# Substitutions in a minibinder against an anti-sigma factor antagonist

The target was an anti-sigma factor antagonist from Actinomycetota.

Target sequence: MMLGITEQFRDKWVLLQISGEIDMATGPELRQRIVQYVQEGHLHIILDLAKVDFIDSTGLGVLIGGLKRTRSHGGDLQCIGLSESLKEMFKLTGLDAVLTEKDV

Starting binder: SVDFEGFTPEETAIALYSHLVQFMYDVGGLGGRPENQKALKELRAKLEESPEDAEDLVEDFYNDLREKYGLSITFEELIAVLN

The predicted pose of the binder on its target:
């Protein structure tokens, strides 16, 4: 199973438009892509989750790990386009304060 | 263990707590059970009081959960995805 990932560069940010499910089967691919961007010096990443149908604990862990990796190199990672259910999950746990969501 | 360089202790606590909560919902809906929701609220209060102790607090909580429900993954395996 593969994620759909489309990239666009906008100033210092790389925007990754993601589609599909982020889970144990697909999360490693997203993690590896983020690692690669950071290694190449792209330290500011936006994940557009508007077409993401499902995220489990593995997927959430990949998002948190991505934020951790970008920050450790002086960058940042932000999530946008969250579905209403994902927004509720983020707010329930306080994750919205850590993974900044921008209203679109 | 996991190193949250660039996070405040409060952010680290939130990251670990949110990951734990989502895992509990993934595993047989444990996050939705009233006794576990009560325990999670108590954990959150401890994390808010002592965020610098977040990994230890979450690890202790998870180890109790793991024993209670016979979960196969260790705490180290649970947090490995955060690296």
């Amino acid at each position: 199973m593969m994620l759909g990932i489309t990239e666009q560069f906008r100033d210092k940010w790389v925007l990754l438009q993601i589609s599909g499910e982020i889970d144990m089967a697909t999360g490693p691919e997203l993690r590896q892509r983020i690692v690669q961007y950071v290694q190449e010096g792209h330290l500011h990443i936006i994940l557009d989750l508007a077409k993401v149908d499902f995220i489990d604990s593995t997927g959430l862990g990949v998002l948190i790990g991505g934020l951790k990796r970008t920050r450790s190199h002086g960058g940042d990672l932000q999530c946008i386009g969250l579905s209403e259910s994902l927004k509720e999950m983020f707010k329930l746990t306080g994750l919205d304060a850590v993974l900044t969501e921008k209203d679109v | 263990s996991v190193d949250f360089e660039g996070f405040t202790p409060e952010e680290t606590a939130i990251a670990l707590y949110s990951h734990l909560v989502q895992f509990m919902y993934d595993v047989g809906g444990l996050g939705g059970r009233p006794e576990n929701q009560k325990a999670l609220k108590e954990l959150r209060a401890k994390l808010e009081e002592s965020p610098e102790d977040a990994e230890d607090l979450v690890e202790d909580f998870y180890n109790d959960l793991r024993e209670k429900y016979g979960l196969s993954i260790t705490f180290e395996e649970l947090i490995a995805v955060l690296n």

All structures and effects on binding were computed, and none was tested by experiment.

1. E5->K reversed the charge of a binder loop residue that only grazed target K68, R71 and S72. The substitution was predicted to leave binding as it was. The lysine lay against target S72, while binder Y17 lost contact with target T93. Position 5 was probably too peripheral for its charge to matter, and the starting design remained the parent.

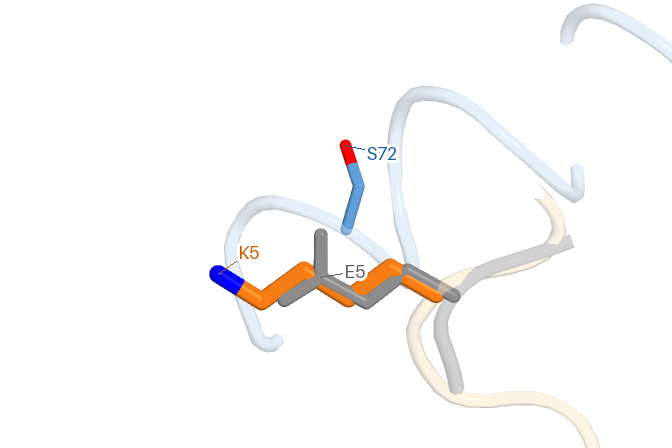
E5->K beside target S72, with the old side chain gray, the new one orange and target residues blue, as in all the close-ups. Each close-up shows one of several predicted models, with close polar atoms joined by dashes; the text goes by what most predictions agree on, which may be fewer bonds.

2. F4->Y added a hydroxyl to a binder loop ring that rested on target K68. The predicted consequence was poorer binding. The tyrosine still met K68, and binder N83 even gained a hydrogen bond to that lysine. These contacts did not explain the loss, although the site may prefer a wholly nonpolar ring.

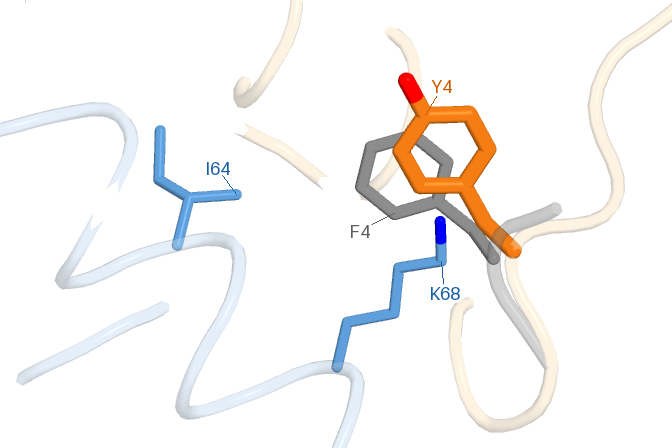
F4->Y with target I64 and K68.

3. F7->Y made the same change in a binder ring set against target L67, K68 and R71. With tyrosine swapped in, the binder ended up much weaker in the prediction. No reliable bound arrangement emerged. The hydroxyl may have lacked room or a polar partner among the aliphatic parts of those side chains.

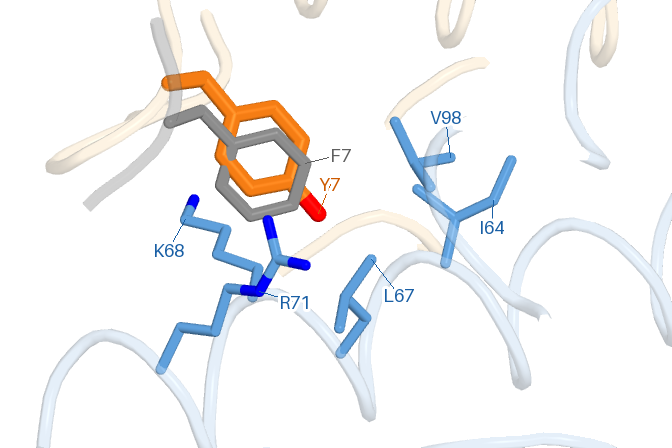
F7->Y with target I64, L67, K68, R71 and V98.

4. Q22->A shortened a residue in the binder's first helix that reached target S57, L60 and M89. In the model, this left complex formation essentially unaffected, and the parent was kept. Alanine touched only S57. Binder Y25 gained contact with target L92, while the G6 hydrogen bond to target R71 and the Y17 contact with target T93 disappeared. The glutamine side chain appeared dispensable.

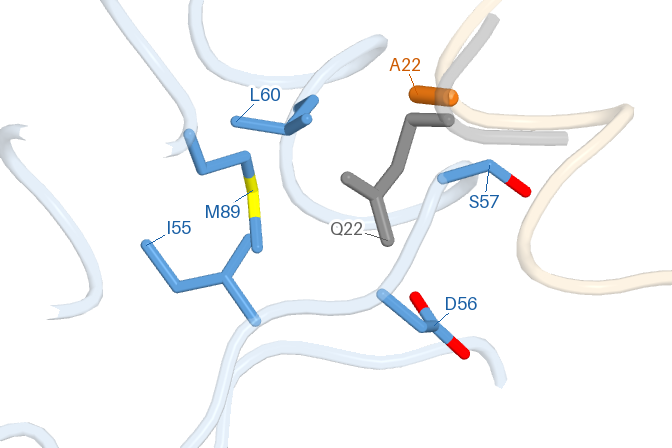
Q22->A with target S57, L60 and M89.

5. L82->D placed a carboxylate in the binder's fourth helix, where leucine had covered target G61 and I64. The substitution was predicted to weaken binding severely. The mutant could not be placed on the target with confidence. A glycine and an isoleucine offer little to compensate a charge stripped of water, which probably made this patch unsuitable for aspartate.

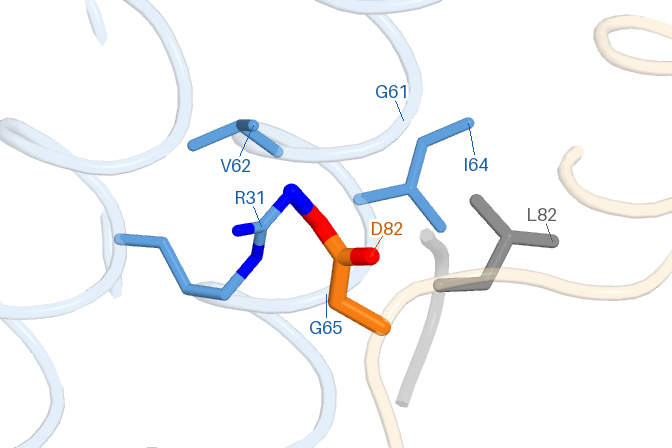
L82->D with target R31, G61, V62, I64 and G65.

6. D26->T replaced a binder aspartate that hydrogen-bonded to both the backbone and side chain of target S57, while lying against the like-charged target D56. The computed result was far worse binding. Threonine scarcely reached S57 and made neither hydrogen bond, and binder Y17 again left target T93. The two bonds were apparently worth more than any relief from charge repulsion.

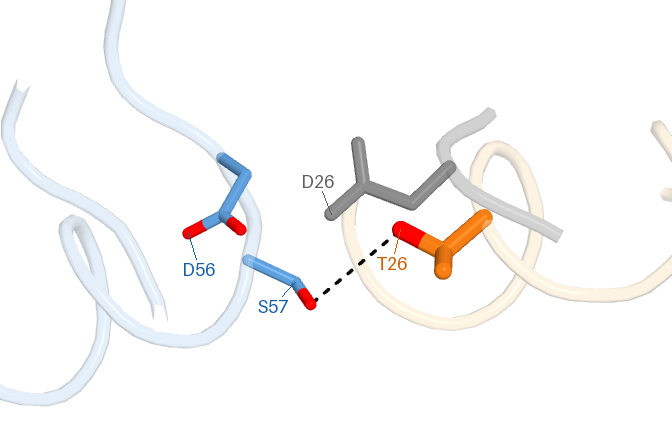
D26->T with target D56 and S57.

7. Q22->M offered a nonpolar chain of similar length to the binder glutamine that met target S57, L60 and M89. With methionine in place, the binder was predicted to perform much like the parent, which was retained. Methionine kept those partners and added target D56, while binder D26 stopped packing against D56 and binder Y17 against target T93. As with alanine, side-chain identity seemed to matter little here.

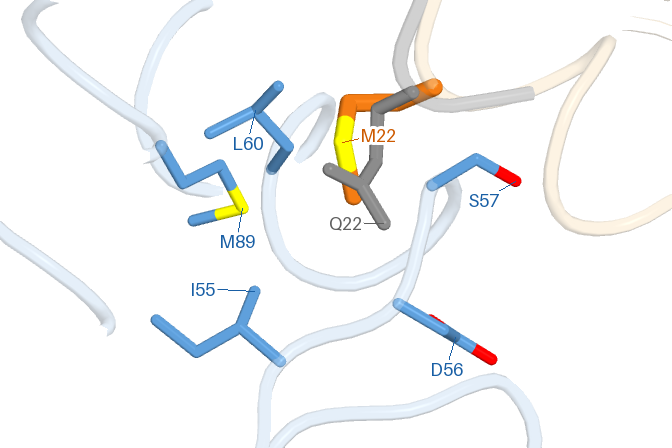
Q22->M with target D56, S57, L60 and M89.

8. D26->R put a positive charge where the binder aspartate had bonded to target S57 next to the acidic target D56. The model indicated that this strongly disfavored complex formation. It yielded no dependable pose. Although arginine could in principle pair with D56, its side chain cannot accept hydrogen bonds as a carboxylate does. Together with the threonine result, this suggested a need for a short acceptor aimed at S57.

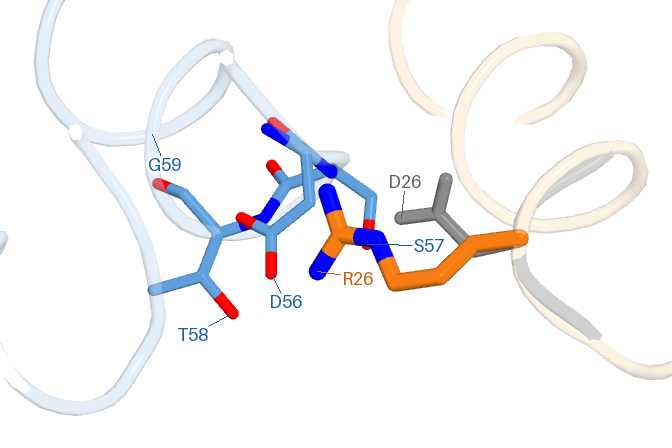
D26->R, with the mutant laid onto the parent's pose, near target D56, S57, T58 and G59.

9. E11->R reversed the charge of a glutamate in the binder's first helix that formed a salt bridge with target R71 and touched target V98. The substitution was predicted to weaken binding greatly. Here too, the bound arrangement was uncertain. The likely cause was the exchange of an ion pair for two neighboring positive charges.

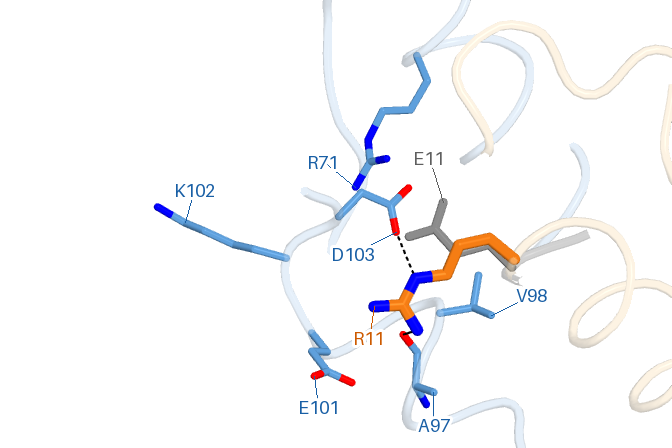
E11->R with target R71, V98 and nearby residues.

10. L82->I moved the branch point of the binder side chain that lay over target G61 and I64. The predicted effect was improved binding, and this mutant became the parent. Isoleucine stayed on I64 and met target K68 instead of G61, although binder D3 lost its backbone hydrogen bond to K68. Unlike aspartate, it preserved the nonpolar contact, and its shape may have suited the target helix better than that of leucine.

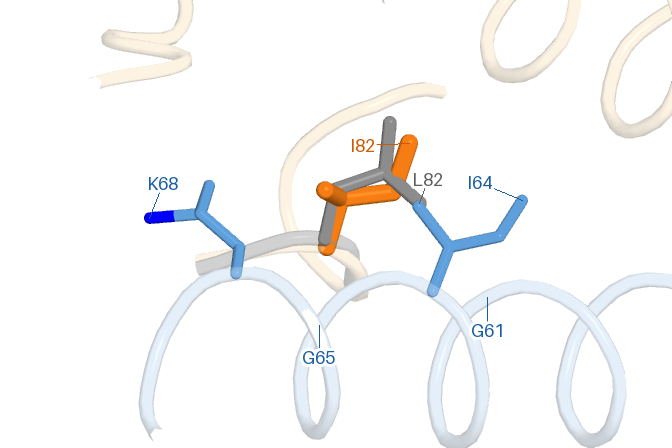
L82->I with target G61, I64, G65 and K68.

11. H19->R lengthened a residue in the binder's first helix that touched target S57 and hydrogen-bonded to its backbone. Carrying arginine, the binder came out far weaker in the prediction. The backbone bond survived and another bond to S57 formed. Elsewhere, binder D3, E5 and V81 gained contacts, but binder A15 left target I64, binder Q22 left target D56, and binder R44 lost its hydrogen bond to the target L92 backbone. A long, charged chain may have been hard to accommodate, shifting the surrounding interface.

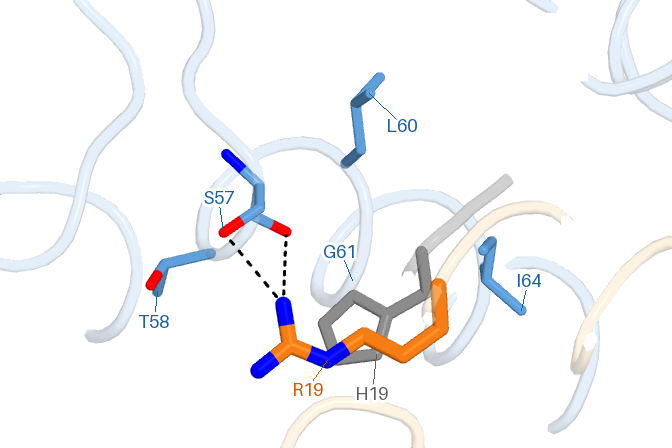
H19->R with target S57, T58, L60, G61 and I64.

12. V81->P introduced proline into the binder's fourth helix, where valine rested on target G61. According to the model, this disfavored complex formation. Proline touched target T58 as well as G61, and binder I82 also reached G61. However, binder I14, D26 and R44 lost packing against target L95, S57 and T93, respectively. The constrained backbone may have altered how the binder sat, trading distant contacts for local ones.

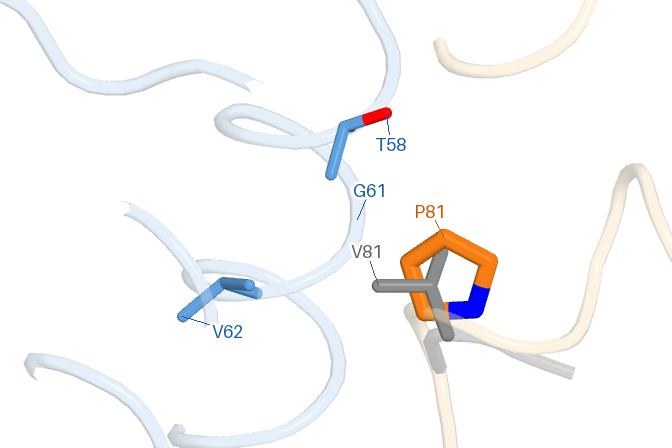
V81->P with target T58, G61 and V62.

13. S18->A removed the hydroxyl from a residue in the binder's first helix that faced target T93 and L95. The substitution was predicted to weaken binding. Alanine kept both contacts, and only the packing of binder R44 against T93 was lost. The hydroxyl may have contributed a snug fit or weak polar attraction, but the contacts gave no clear explanation.

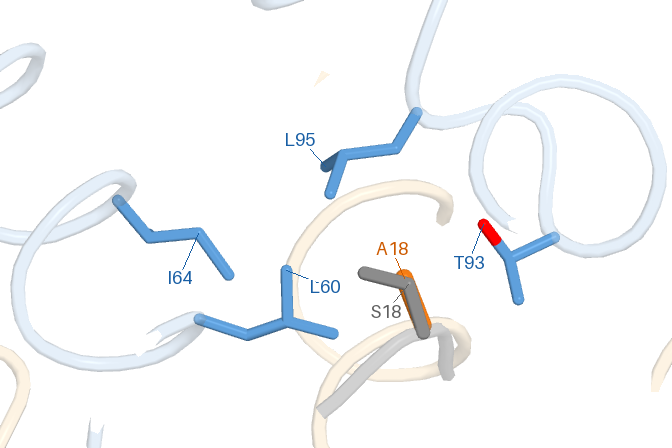
S18->A with target L60, I64, T93 and L95.

14. F4->D exchanged the binder ring lying on target K68 for a short acidic side chain. The computed consequence was much poorer binding. Aspartate formed no salt bridge with K68 and only brushed target S72. Binder E5 moved against K68 as binder V2 left it, and the contacts of binder Q22 with target D56 and binder R44 with target L92 were lost. As with tyrosine, added polarity was unfavorable, perhaps because phenylalanine helped organize this loop.

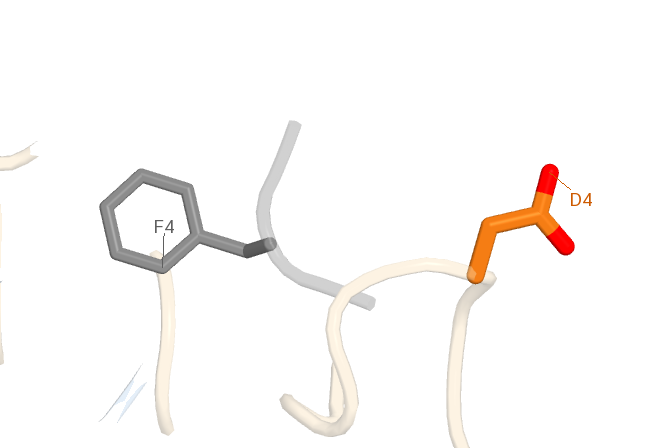
F4->D, with the parent laid onto the mutant's pose and no target residue close enough to be drawn.

15. H19->V put a small nonpolar residue in place of the binder histidine that hydrogen-bonded to the target S57 backbone. With valine swapped in, the binder was predicted to be far stronger, and it became the parent. Valine gave up the bond and made only glancing contact with target S57, G61 and I64. Binder F7 exchanged target R71 for I64, and binder V2 and F4 left target K68. The binder backbone gained hydrogen bonds from D3 to target K68 and from V81 to target R31. Given the arginine result, the benefit probably came from removing polar bulk and letting the surrounding surfaces settle together.

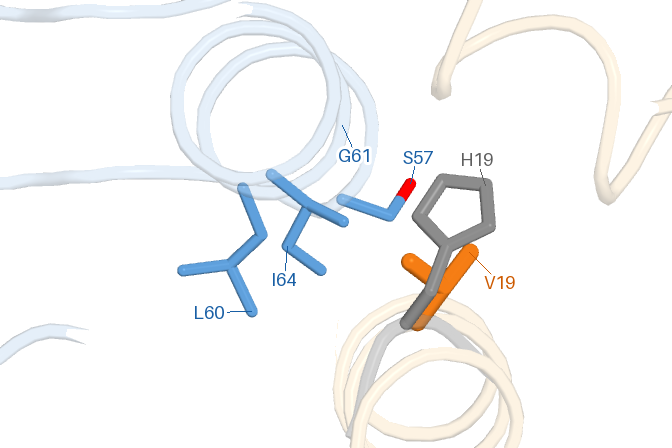
H19->V with target S57, L60, G61 and I64.

16. Q22->P placed proline within the binder's first helix, where glutamine now touched target D56, S57 and L60. In the prediction, this strongly disfavored complex formation. Proline met target S57, L60 and T93, and binder S18 gained a hydrogen bond to T93, but binder V21 and D26 lost packing against target T93 and D56, respectively. Because alanine and methionine had been tolerated in the starting design, the likely problem was distortion of the helix by a residue lacking an amide hydrogen.

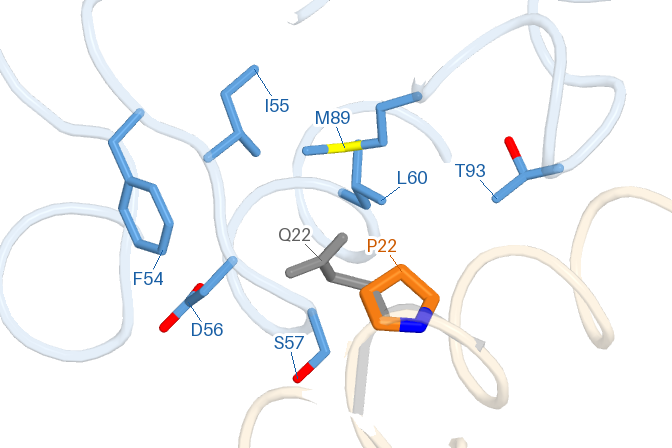
Q22->P with target D56, S57, L60, M89 and T93.

The best design carried H19->V + L82->I. It had a confidently modeled interface and was predicted to bind far better than the starting design.

Final binder: SVDFEGFTPEETAIALYSVLVQFMYDVGGLGGRPENQKALKELRAKLEESPEDAEDLVEDFYNDLREKYGLSITFEELIAVIN

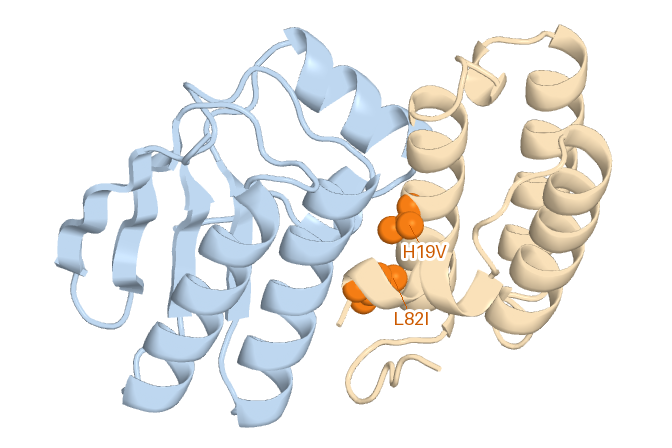
The whole final complex, with the target pale blue, the binder pale orange and the side chains of H19->V + L82->I as orange spheres.

Against this target, the predictions favored two acidic anchors on the binder: E11 paired with target R71, and D26 hydrogen-bonded to target S57 despite the nearby target D56. Nonpolar packing came from binder F7 against target I64, L67 and K68, and from a branched aliphatic residue at binder position 82, preferably isoleucine, against target I64. Binder position 19 did best with a small nonpolar side chain, even at the cost of a hydrogen bond. Binder I14, Y17, S18 and V21 covered the target surface around T93 and L95, with serine preferred to alanine at 18, while binder positions 5 and 22 allowed some variation. The predictions argued against arginine at binder positions 11, 19 and 26, threonine at 26, added polarity at 4, 7 and 82, and proline at the helical positions 22 and 81.